The target is a nuclear transport factor 2 family protein from Actinomycetes, and the sequence shown may be one domain of it.

Target sequence: MSKNPALTGQDEAEIARLLADYAFSLDRRDWPRVVSLFTEDVSLQIAFDDYLPEAADFQGTSSGSKAVVEGLSQQFKKYDGTQHLLGASQFEVTDGGVHAVTQFVAHHHRGSDYYHTGGTYDDDLVRTPEGWKIARRALLVHWTTGSPDVALAP

Starting binder, a 90-residue minibinder: MTLKELVEIARKNLDELKDALDKLENTDDADDKKKYKKEIVKNFTEFLENYREFIRKNRKAEETEETKKLLKEAKKLSGEVGKLFPYPFM

Predicted starting complex, target first:
């Protein structure tokens, strides 16, 4: 581990804000804001593991910030409300930026029905001229509760 | 069920999900669409239950070459399901 990872206090504050801003923007359906938090070539992936995958090979199912957010916006039309609660992140400085691991609980409601997920964001973050952004996110689903119909059926 | 049986069932659920998704995409019949959507929900639910049971049992099992192989296969299956359904969990 590098003793001088080149992270400043401002970098740490910006990264924390980036991750919190994702959760707030998603729940507010502020799709232009969500797009801005990813690199243009971002990949998102899902896996179902107990906490952290050791050998998971996350192949992107969507690539590119606009395509990813279009998919999210269509999915979120199924819900009357959502709330994403994030914990504090663990960071590791990398040659390309920062690797961040963040626990989350995501709540999805449709009427009195719900589908909640508990999981971990496994992120690669990069510094850009516009600030820190998410370049890769693997969502590790540890638990779900409620009815999958909320998420999967119209 | 054994770890091996849970992985085999998870594999079957994935195969059924792929089949139902393909059929859903290739029909414009309303009754067929409703049937295939129900099959998707059923197999997705079963996959999650079986995968969760696998992880719980594997955590308690002695680590062997066979359990390592089964865990690697289970993780691969979870990634494949995630490719089919990237957004519902976000």
């Amino acid at each position: 581990m590098s003793k001088n990872p080149a992270l400043t206090g401002q970098d740490e504050a910006e990264i924390a804000r980036l991750l919190a801003d994702y959760a707030f923007s998603l729940d507010r359906r502020d799709w232009p804001r969500v797009v801005s938090l990813f690199t243009e070539d971002v990949s998102l992936q899902i896996a179902f593991d107990d906490y952290l995958p050791e050998a998971a090979d996350f192949q992107g199912t969507s690539s590119g910030s606009k395509a990813v957010v279009e998919g999210l916006s269509q999915q979120f039309k199924k819900y009357d409300g959502t709330q994403h609660l994030l914990g504090a992140s663990q960071f590791e400085v990398t040659d390309g930026g920062v690797h961040a691991v963040t626990q989350f609980v995501a709540h999805h409601h449709r009427g009195s029905d719900y589908y909640h997920t508990g999981g971990t964001y496994d992120d690669d973050l990069v510094r850009t001229p516009e600030g820190w952004k998410i370049a890769r996110r693997a969502l590790l689903v540890h638990w779900t509760t409620g009815s999958p119909d909320v998420a999967l059926a119209p | 069920m054994t770890l091996k049986e849970l992985v085999e069932i998870a594999r079957k659920n994935l195969d059924e999900l792929k089949d139902a998704l393909d059929k859903l995409e290739n029909t414009d019949d309303a009754d067929d669409k409703k049937k295939y959507k129900k099959e998707i929900v059923k197999n997705f639910t079963e996959f999650l239950e079986n995968y969760r049971e696998f992880i719980r049992k594997n955590r308690k099992a002695e680590e062997t070459e066979e359990t390592k192989k089964l865990l690697k296969e289970a993780k691969k299956l979870s990634g494949e399901v995630g490719k089919l359904f990237p957004y519902p969990f976000m």

Every structure and every outcome described here was computed by a structure prediction model, and none has been confirmed by experiment.

Trial 1 made two substitutions in the starting design, F47M+Y87L, and the pair was predicted to destabilize the complex. In the starting design, F47 sat on the binder's second helix against the target's F48. Y87, in the loop at the binder's C-terminal end, made a hydrogen bond to the target's S62 and lay against V68, G71, L72 and Q75, most of them on one target helix. With M47 and L87 the model no longer settled on a reliable placement, so the new contacts could not be read and the harm could not be divided between the two positions. The starting design remained the best design so far.

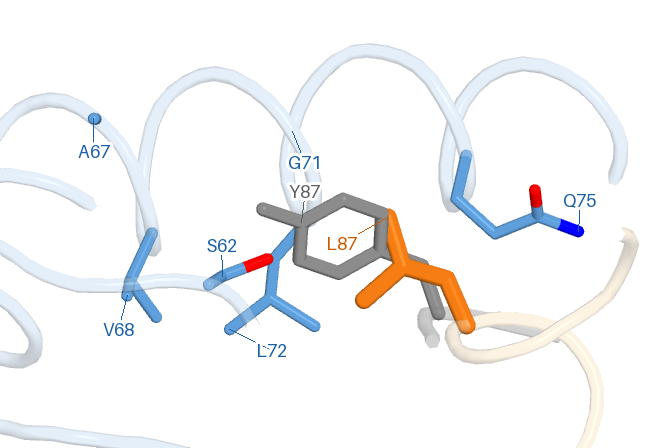
Close-up of Y87L, with the old side chain in gray, the new one in orange and the target's residues, including S62, V68, G71, L72 and Q75, in blue. Throughout, dashed lines are the polar contacts of just the one model drawn; the description keeps to bonds found in a majority of the models.

Trial 2 returned to the starting design and tried V41M+Y87Q, which together made a poorer predicted binder. V41, on the second helix, had only grazed the target's D149 and L152, while Y87 held the same place beside S62 and the V68 to Q75 helix. Again the prediction gave no dependable pose to compare. One possible reason is that glutamine, being polar, is less at ease than tyrosine beside nonpolar V68 and L72, but V41M changed at the same time and may have contributed. Neither substitution was kept.

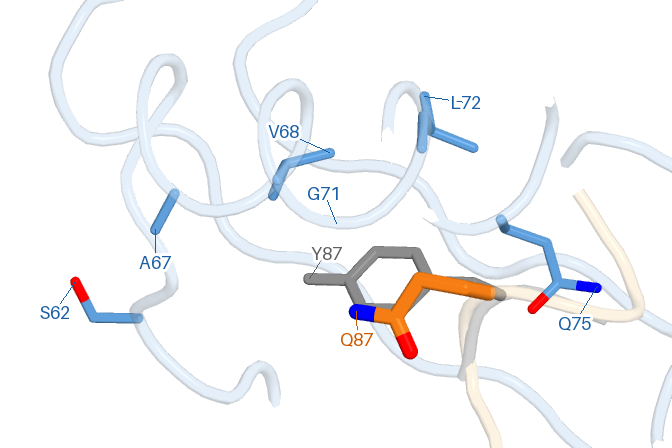
Close-up of Y87Q beside the target's S62, V68, G71, L72 and Q75.

Trial 3 combined L48D+Y87K, again in the starting design. The outcome was deleterious by prediction. L48 had rested on the target's F48 from the second helix, and Y87 had its usual contacts in the C-terminal loop. The model lost its confident placement once more. Both changes put a charge where a largely nonpolar side chain had faced nonpolar target residues, F48 in one case and V68 and L72 in the other, which may explain the loss. The trial could not say which of the two mattered more, and the starting design still stood.

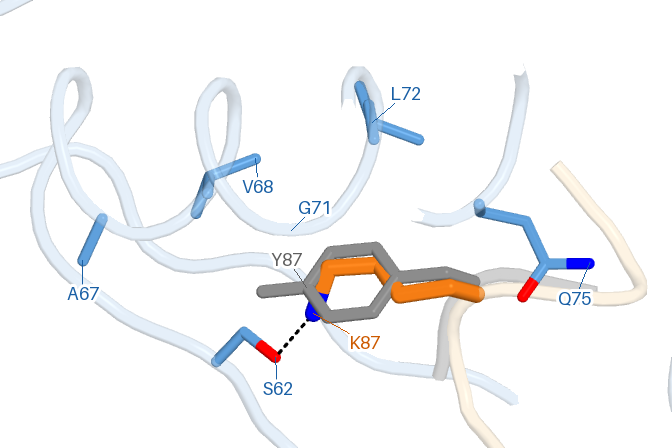
Close-up of Y87K beside the target's S62, V68, G71, L72 and Q75.

Trial 4 tested K37H+R52F, both on the second helix, and this pair was predicted to stabilize the complex. K37 had lain against the target's P154, and H37 did the same. R52 had rested on W143; F52 covered both W143 and its neighbor H142. An aromatic ring probably suits this aromatic patch better than a charged arginine, although the histidine may have earned part of the gain. Elsewhere, the binder's K83 gained a hydrogen bond to Q59, and the backbone of M90 lost one to H108. H37 and F52 were carried forward in the new best design so far.

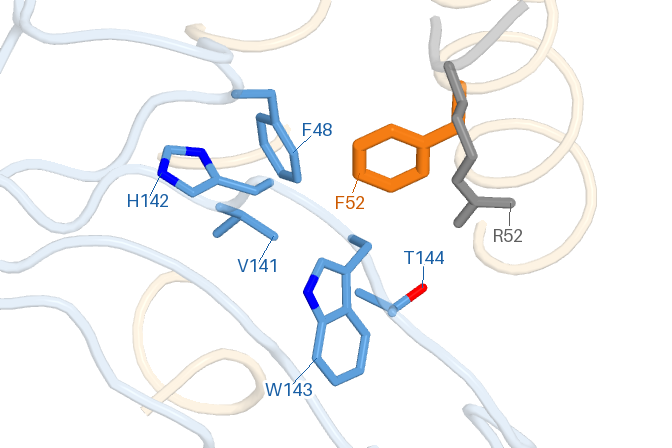
Close-up of R52F beside the target's F48, H142, W143 and T144.

Trial 5 applied L48A+P88A to that design, and the predicted effect was neutral. L48 had by now only light contact with the target, near F48, Y115, T144 and P148, and A48 had none that lasted. P88, in the C-terminal loop, had lain on Q75 and L152, whereas the smaller A88 came near them only loosely. Gains elsewhere may have offset these losses: F52 reached F48, Y87 reached L44, and the backbone of M90 recovered its hydrogen bond to H108. Since the two changes came together, opposing effects could also have cancelled. The best design so far was unchanged.

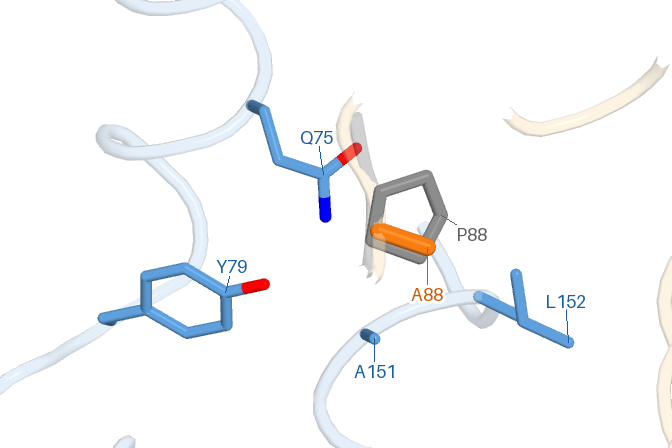
Close-up of P88A beside the target's Q75, Y79, A151 and L152.

Trial 6 made a single substitution, M90L, at the binder's last residue. It was predicted to be harmless, with no real gain. M90 had packed against L44, L72 and L139 and made a backbone hydrogen bond to H84. L90 gave these up and turned to Y115, T117 and V141 instead. Both side chains are nonpolar and of similar size, so one set of nonpolar contacts may simply have replaced another. M90 was retained.

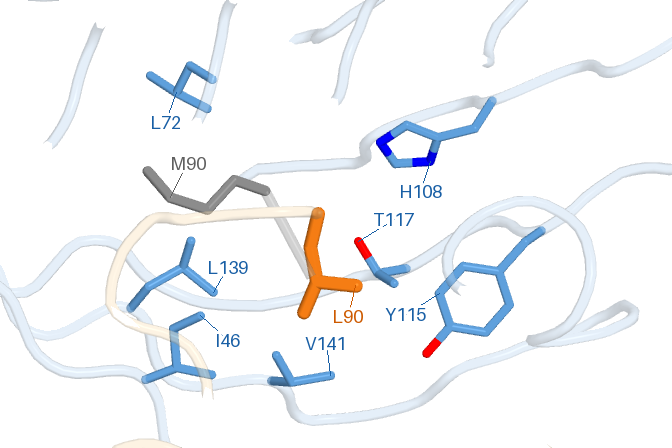
Close-up of M90L beside the target's L72, H108, Y115, T117, L139 and V141.

Trial 7 substituted Y51F on the second helix, and expected affinity stayed about where it was. The side chain of Y51 had made a hydrogen bond to the backbone of the target's F48 while its ring packed on the same residue. F51 kept the packing and lost the hydrogen bond. The ring therefore appears to matter more here than the hydroxyl, though F52 also gained contact with F48 and may have compensated. Y51 stayed.

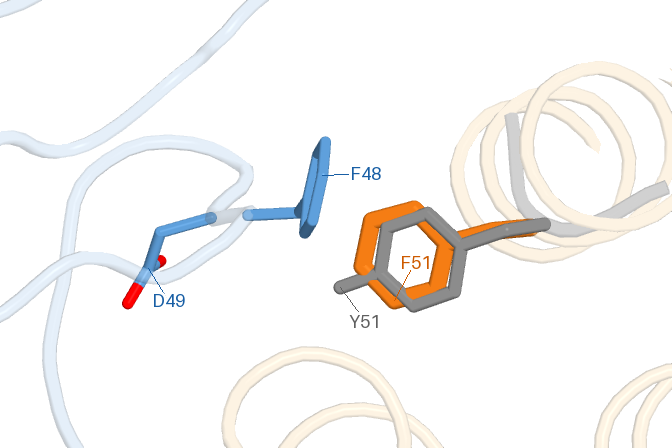
Close-up of Y51F beside the target's F48 and D49.

Trial 8 brought in F44Y+Y51K, and the double change was expected to reduce affinity. F44 had packed on P148 and L152, but Y44 kept only L152. K51 still touched F48, without the hydrogen bond that Y51 had made to that residue's backbone. Losing that bond had been tolerated in Y51F, so the more likely problem at position 51 is the exchange of an aromatic ring for a charged chain. F44Y could equally have done some of the damage. The best design so far kept F44 and Y51.

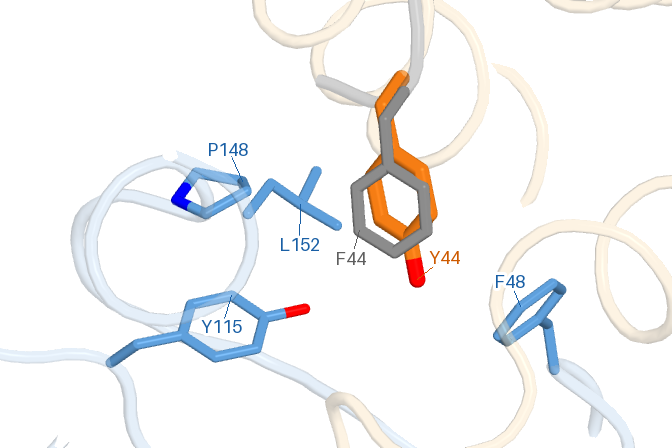
Close-up of F44Y beside the target's F48, Y115, P148 and L152.

Trial 9 introduced N58Y+E63R, near the end of the second helix and in the loop that follows. The result was a better predicted binder. Neither N58 nor E63 had made a steady contact with the target. Y58 packed on L52 and formed a hydrogen bond to E54, while R63 came only loosely near L52. The new contacts of Y58 offer a plausible reason, and replacing a negative charge with a positive one near E54 may also have helped, but the two were not separated. Both Y58 and R63 went into the new best design so far.

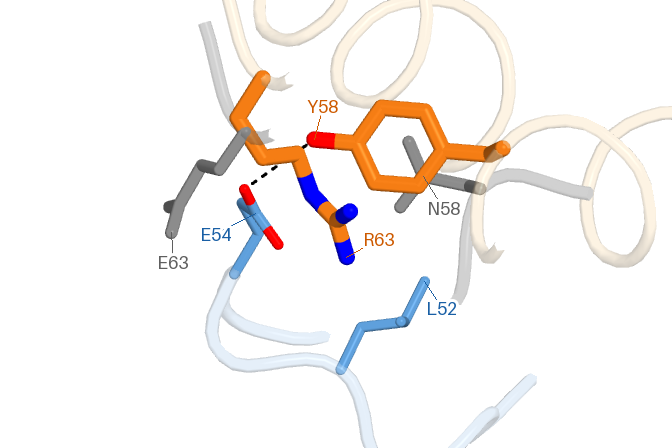
Close-up of N58Y and E63R beside the target's L52 and E54.

Trial 10 tried L48K+I55L on the second helix, and the combination was predicted to be harmful. K48 still lay on F48 and added a hydrogen bond to T144. L55 kept the contact with D50 that I55 had made and extended it to D49. On contacts alone, neither change looks damaging. A charged lysine may pay a price beside nonpolar F48 that its hydrogen bond does not repay, but the pair left this open. L48 and I55 remained.

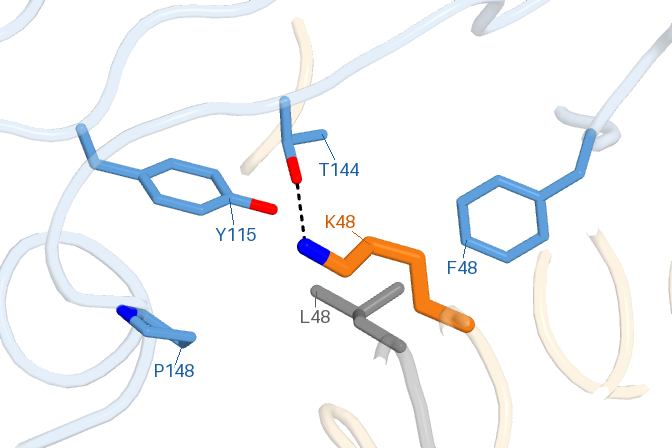
Close-up of L48K beside the target's F48, Y115, T144 and P148.

Trial 11 reversed a charge with R59E, and the outcome was a poorer predicted binder. On the second helix, the side chain of R59 had made a hydrogen bond to the backbone of the target's D50. E59 lost it and only skimmed D50 and L52. Placing a negative side chain next to negative D50 probably causes repulsion, which fits the result. R63 gained a salt bridge with E54 in this model, evidently not enough to compensate. R59 was kept.

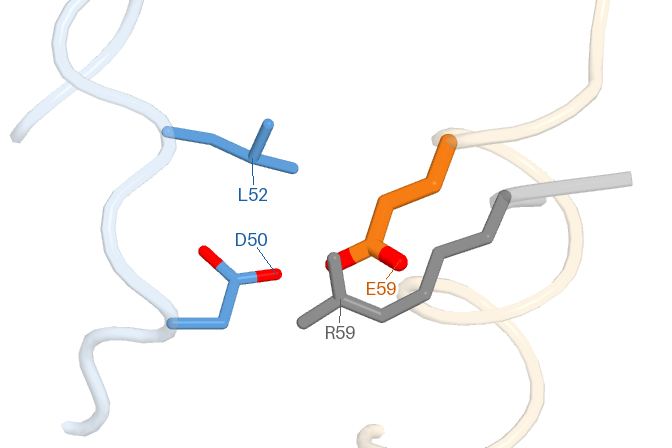
Close-up of R59E beside the target's D50 and L52.

Trial 12 made another charge reversal, K68E, on the third helix. This too was predicted to be deleterious. K68 had been only lightly in contact with the target's E54, and E68 had no steady contact at all. The likely reason is electrostatic: a weak attraction to E54 was exchanged for a mild repulsion. K68 stayed in the best design so far.

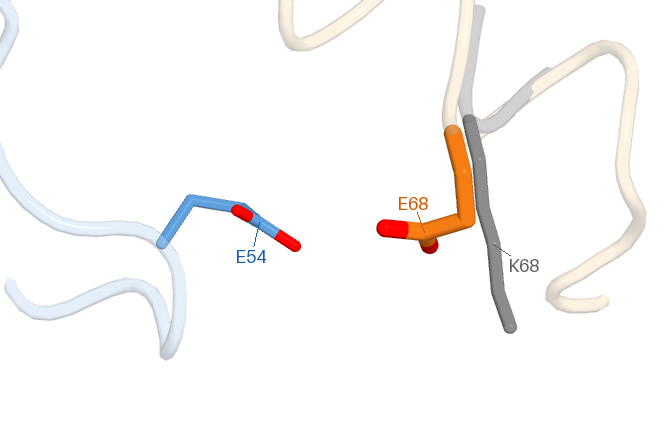
Close-up of K68E beside the target's E54.

Trial 13 made P88A as a lone substitution in the C-terminal loop, and it was expected to enhance affinity. Its direct contacts do not explain why, since P88 had packed on Q75 and A151 and A88 touched them only lightly. The changes lay elsewhere: the side chain of Y51 returned to its hydrogen bond with the backbone of F48, R63 formed a salt bridge with E54, and K75 packed on A55. Proline restricts the backbone more than alanine does, so a freer loop may have allowed a better overall fit, but that is only an inference. A88 was carried forward.

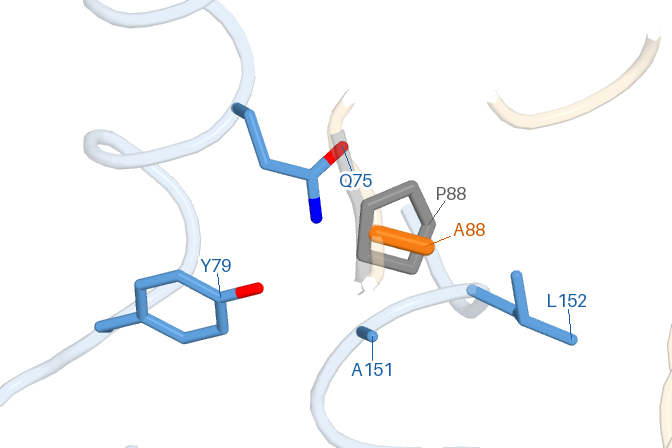
Close-up of P88A beside the target's Q75, Y79, A151 and L152.

Trial 14 tested I55L by itself, and the change was predicted to be beneficial. I55 had packed on D50 and L52; L55 packed on D49, D50 and A55, and M90 gained contact with L139. The two side chains are equally nonpolar and differ only in shape, so leucine may simply fit this spot better. The result also makes L48K the likelier culprit in trial 10, although the designs differed at position 88. L55 entered the new best design so far.

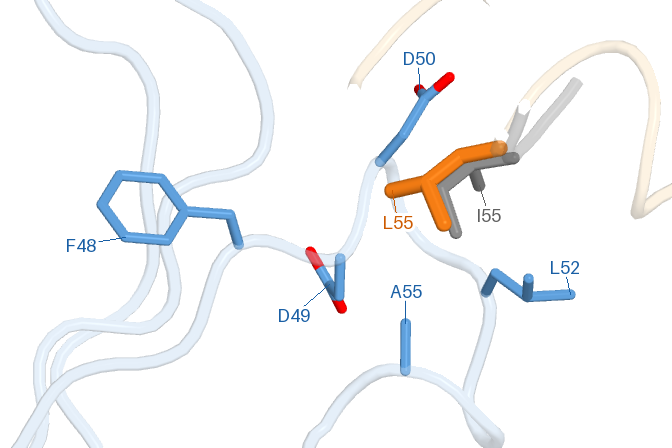
Close-up of I55L beside the target's F48, D49, D50, L52 and A55.

Trial 15 placed a methionine in the C-terminal loop with Y87M, a change predicted to be neutral. M87 kept the packing on V68, G71, L72 and Q75 but lost the hydrogen bond to S62. A large nonpolar side chain seems able to fill this place without the hydroxyl. Y87 was retained.

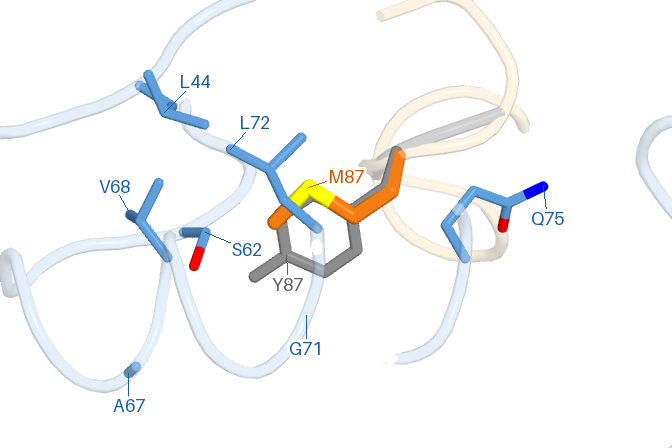
Close-up of Y87M beside the target's S62, V68, G71, L72 and Q75.

Trial 16 paired L55K+Y87H, and the complex was predicted to be strongly destabilized. K55 still packed on D50 and its side chain made a hydrogen bond to the backbone of H142, but contact with D49 and A55 was gone. H87 swapped the hydrogen bond to S62 for one to the backbone of V68, and kept its packing on G71, L72 and Q75. Both changes put a more polar side chain where nonpolar contact had been made, and new hydrogen bonds did not make up for it. How the large loss was shared is unknown. Neither was adopted.

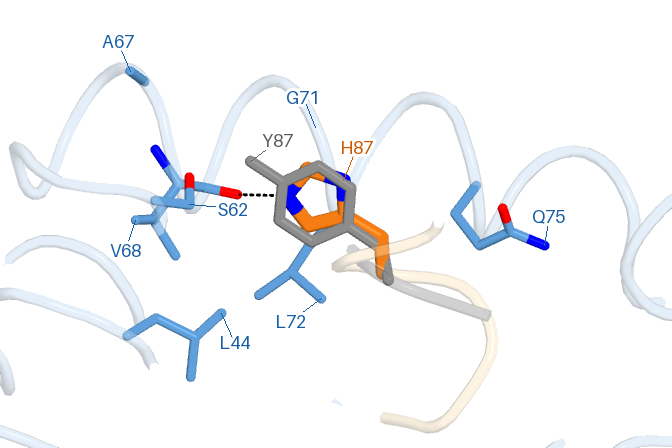
Close-up of Y87H beside the target's S62, V68, G71, L72 and Q75.

The overall best was therefore the design from trial 14, which carries K37H, R52F, N58Y, I55L, E63R and P88A and is predicted to be a far better binder than the starting design.

Final binder: MTLKELVEIARKNLDELKDALDKLENTDDADDKKKYHKEIVKNFTEFLENYFEFLRKYRKAERTEETKKLLKEAKKLSGEVGKLFPYAFM

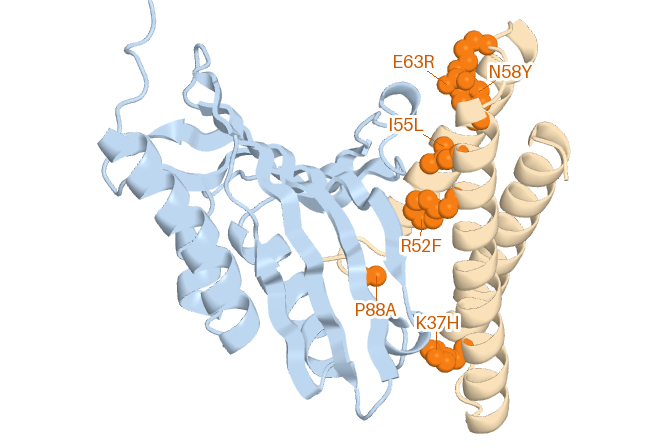
The whole final complex, with the target in pale blue, the binder in pale orange and the side chains that differ from the start as orange spheres.

The predictions favor a binder whose second helix sets nonpolar and aromatic side chains against the target's F48, H142 and W143. Position 51 seems to want an aromatic ring, with or without a hydroxyl. Phenylalanine at 52 and histidine at 37 did well together, and in the final model H37 also forms a hydrogen bond to D149. Leucine is favored at 55. At 48, leucine is the safe choice, and both trials that put a charge there did worse, though each carried a second change.

Around D50 and E54, the target is acidic and favors positive or hydrogen-bonding partners: R59 and K68, each supported by a single charge reversal, and Y58 with R63, supported only as a pair. Negative side chains are best avoided here.

In the C-terminal loop, position 87 wants a large side chain that packs on V68, G71, L72 and Q75. Tyrosine and methionine served about equally, while glutamine, lysine, histidine and leucine appeared only in pairs that did worse. Alanine is favored at 88 in the later design, and position 90 accepts methionine or leucine. F89 packs among I46, F48 and Y115 in the final model, but it was never varied, so its importance remains an inference. The broadest caution is that a new hydrogen bond is a poor trade for lost nonpolar contact.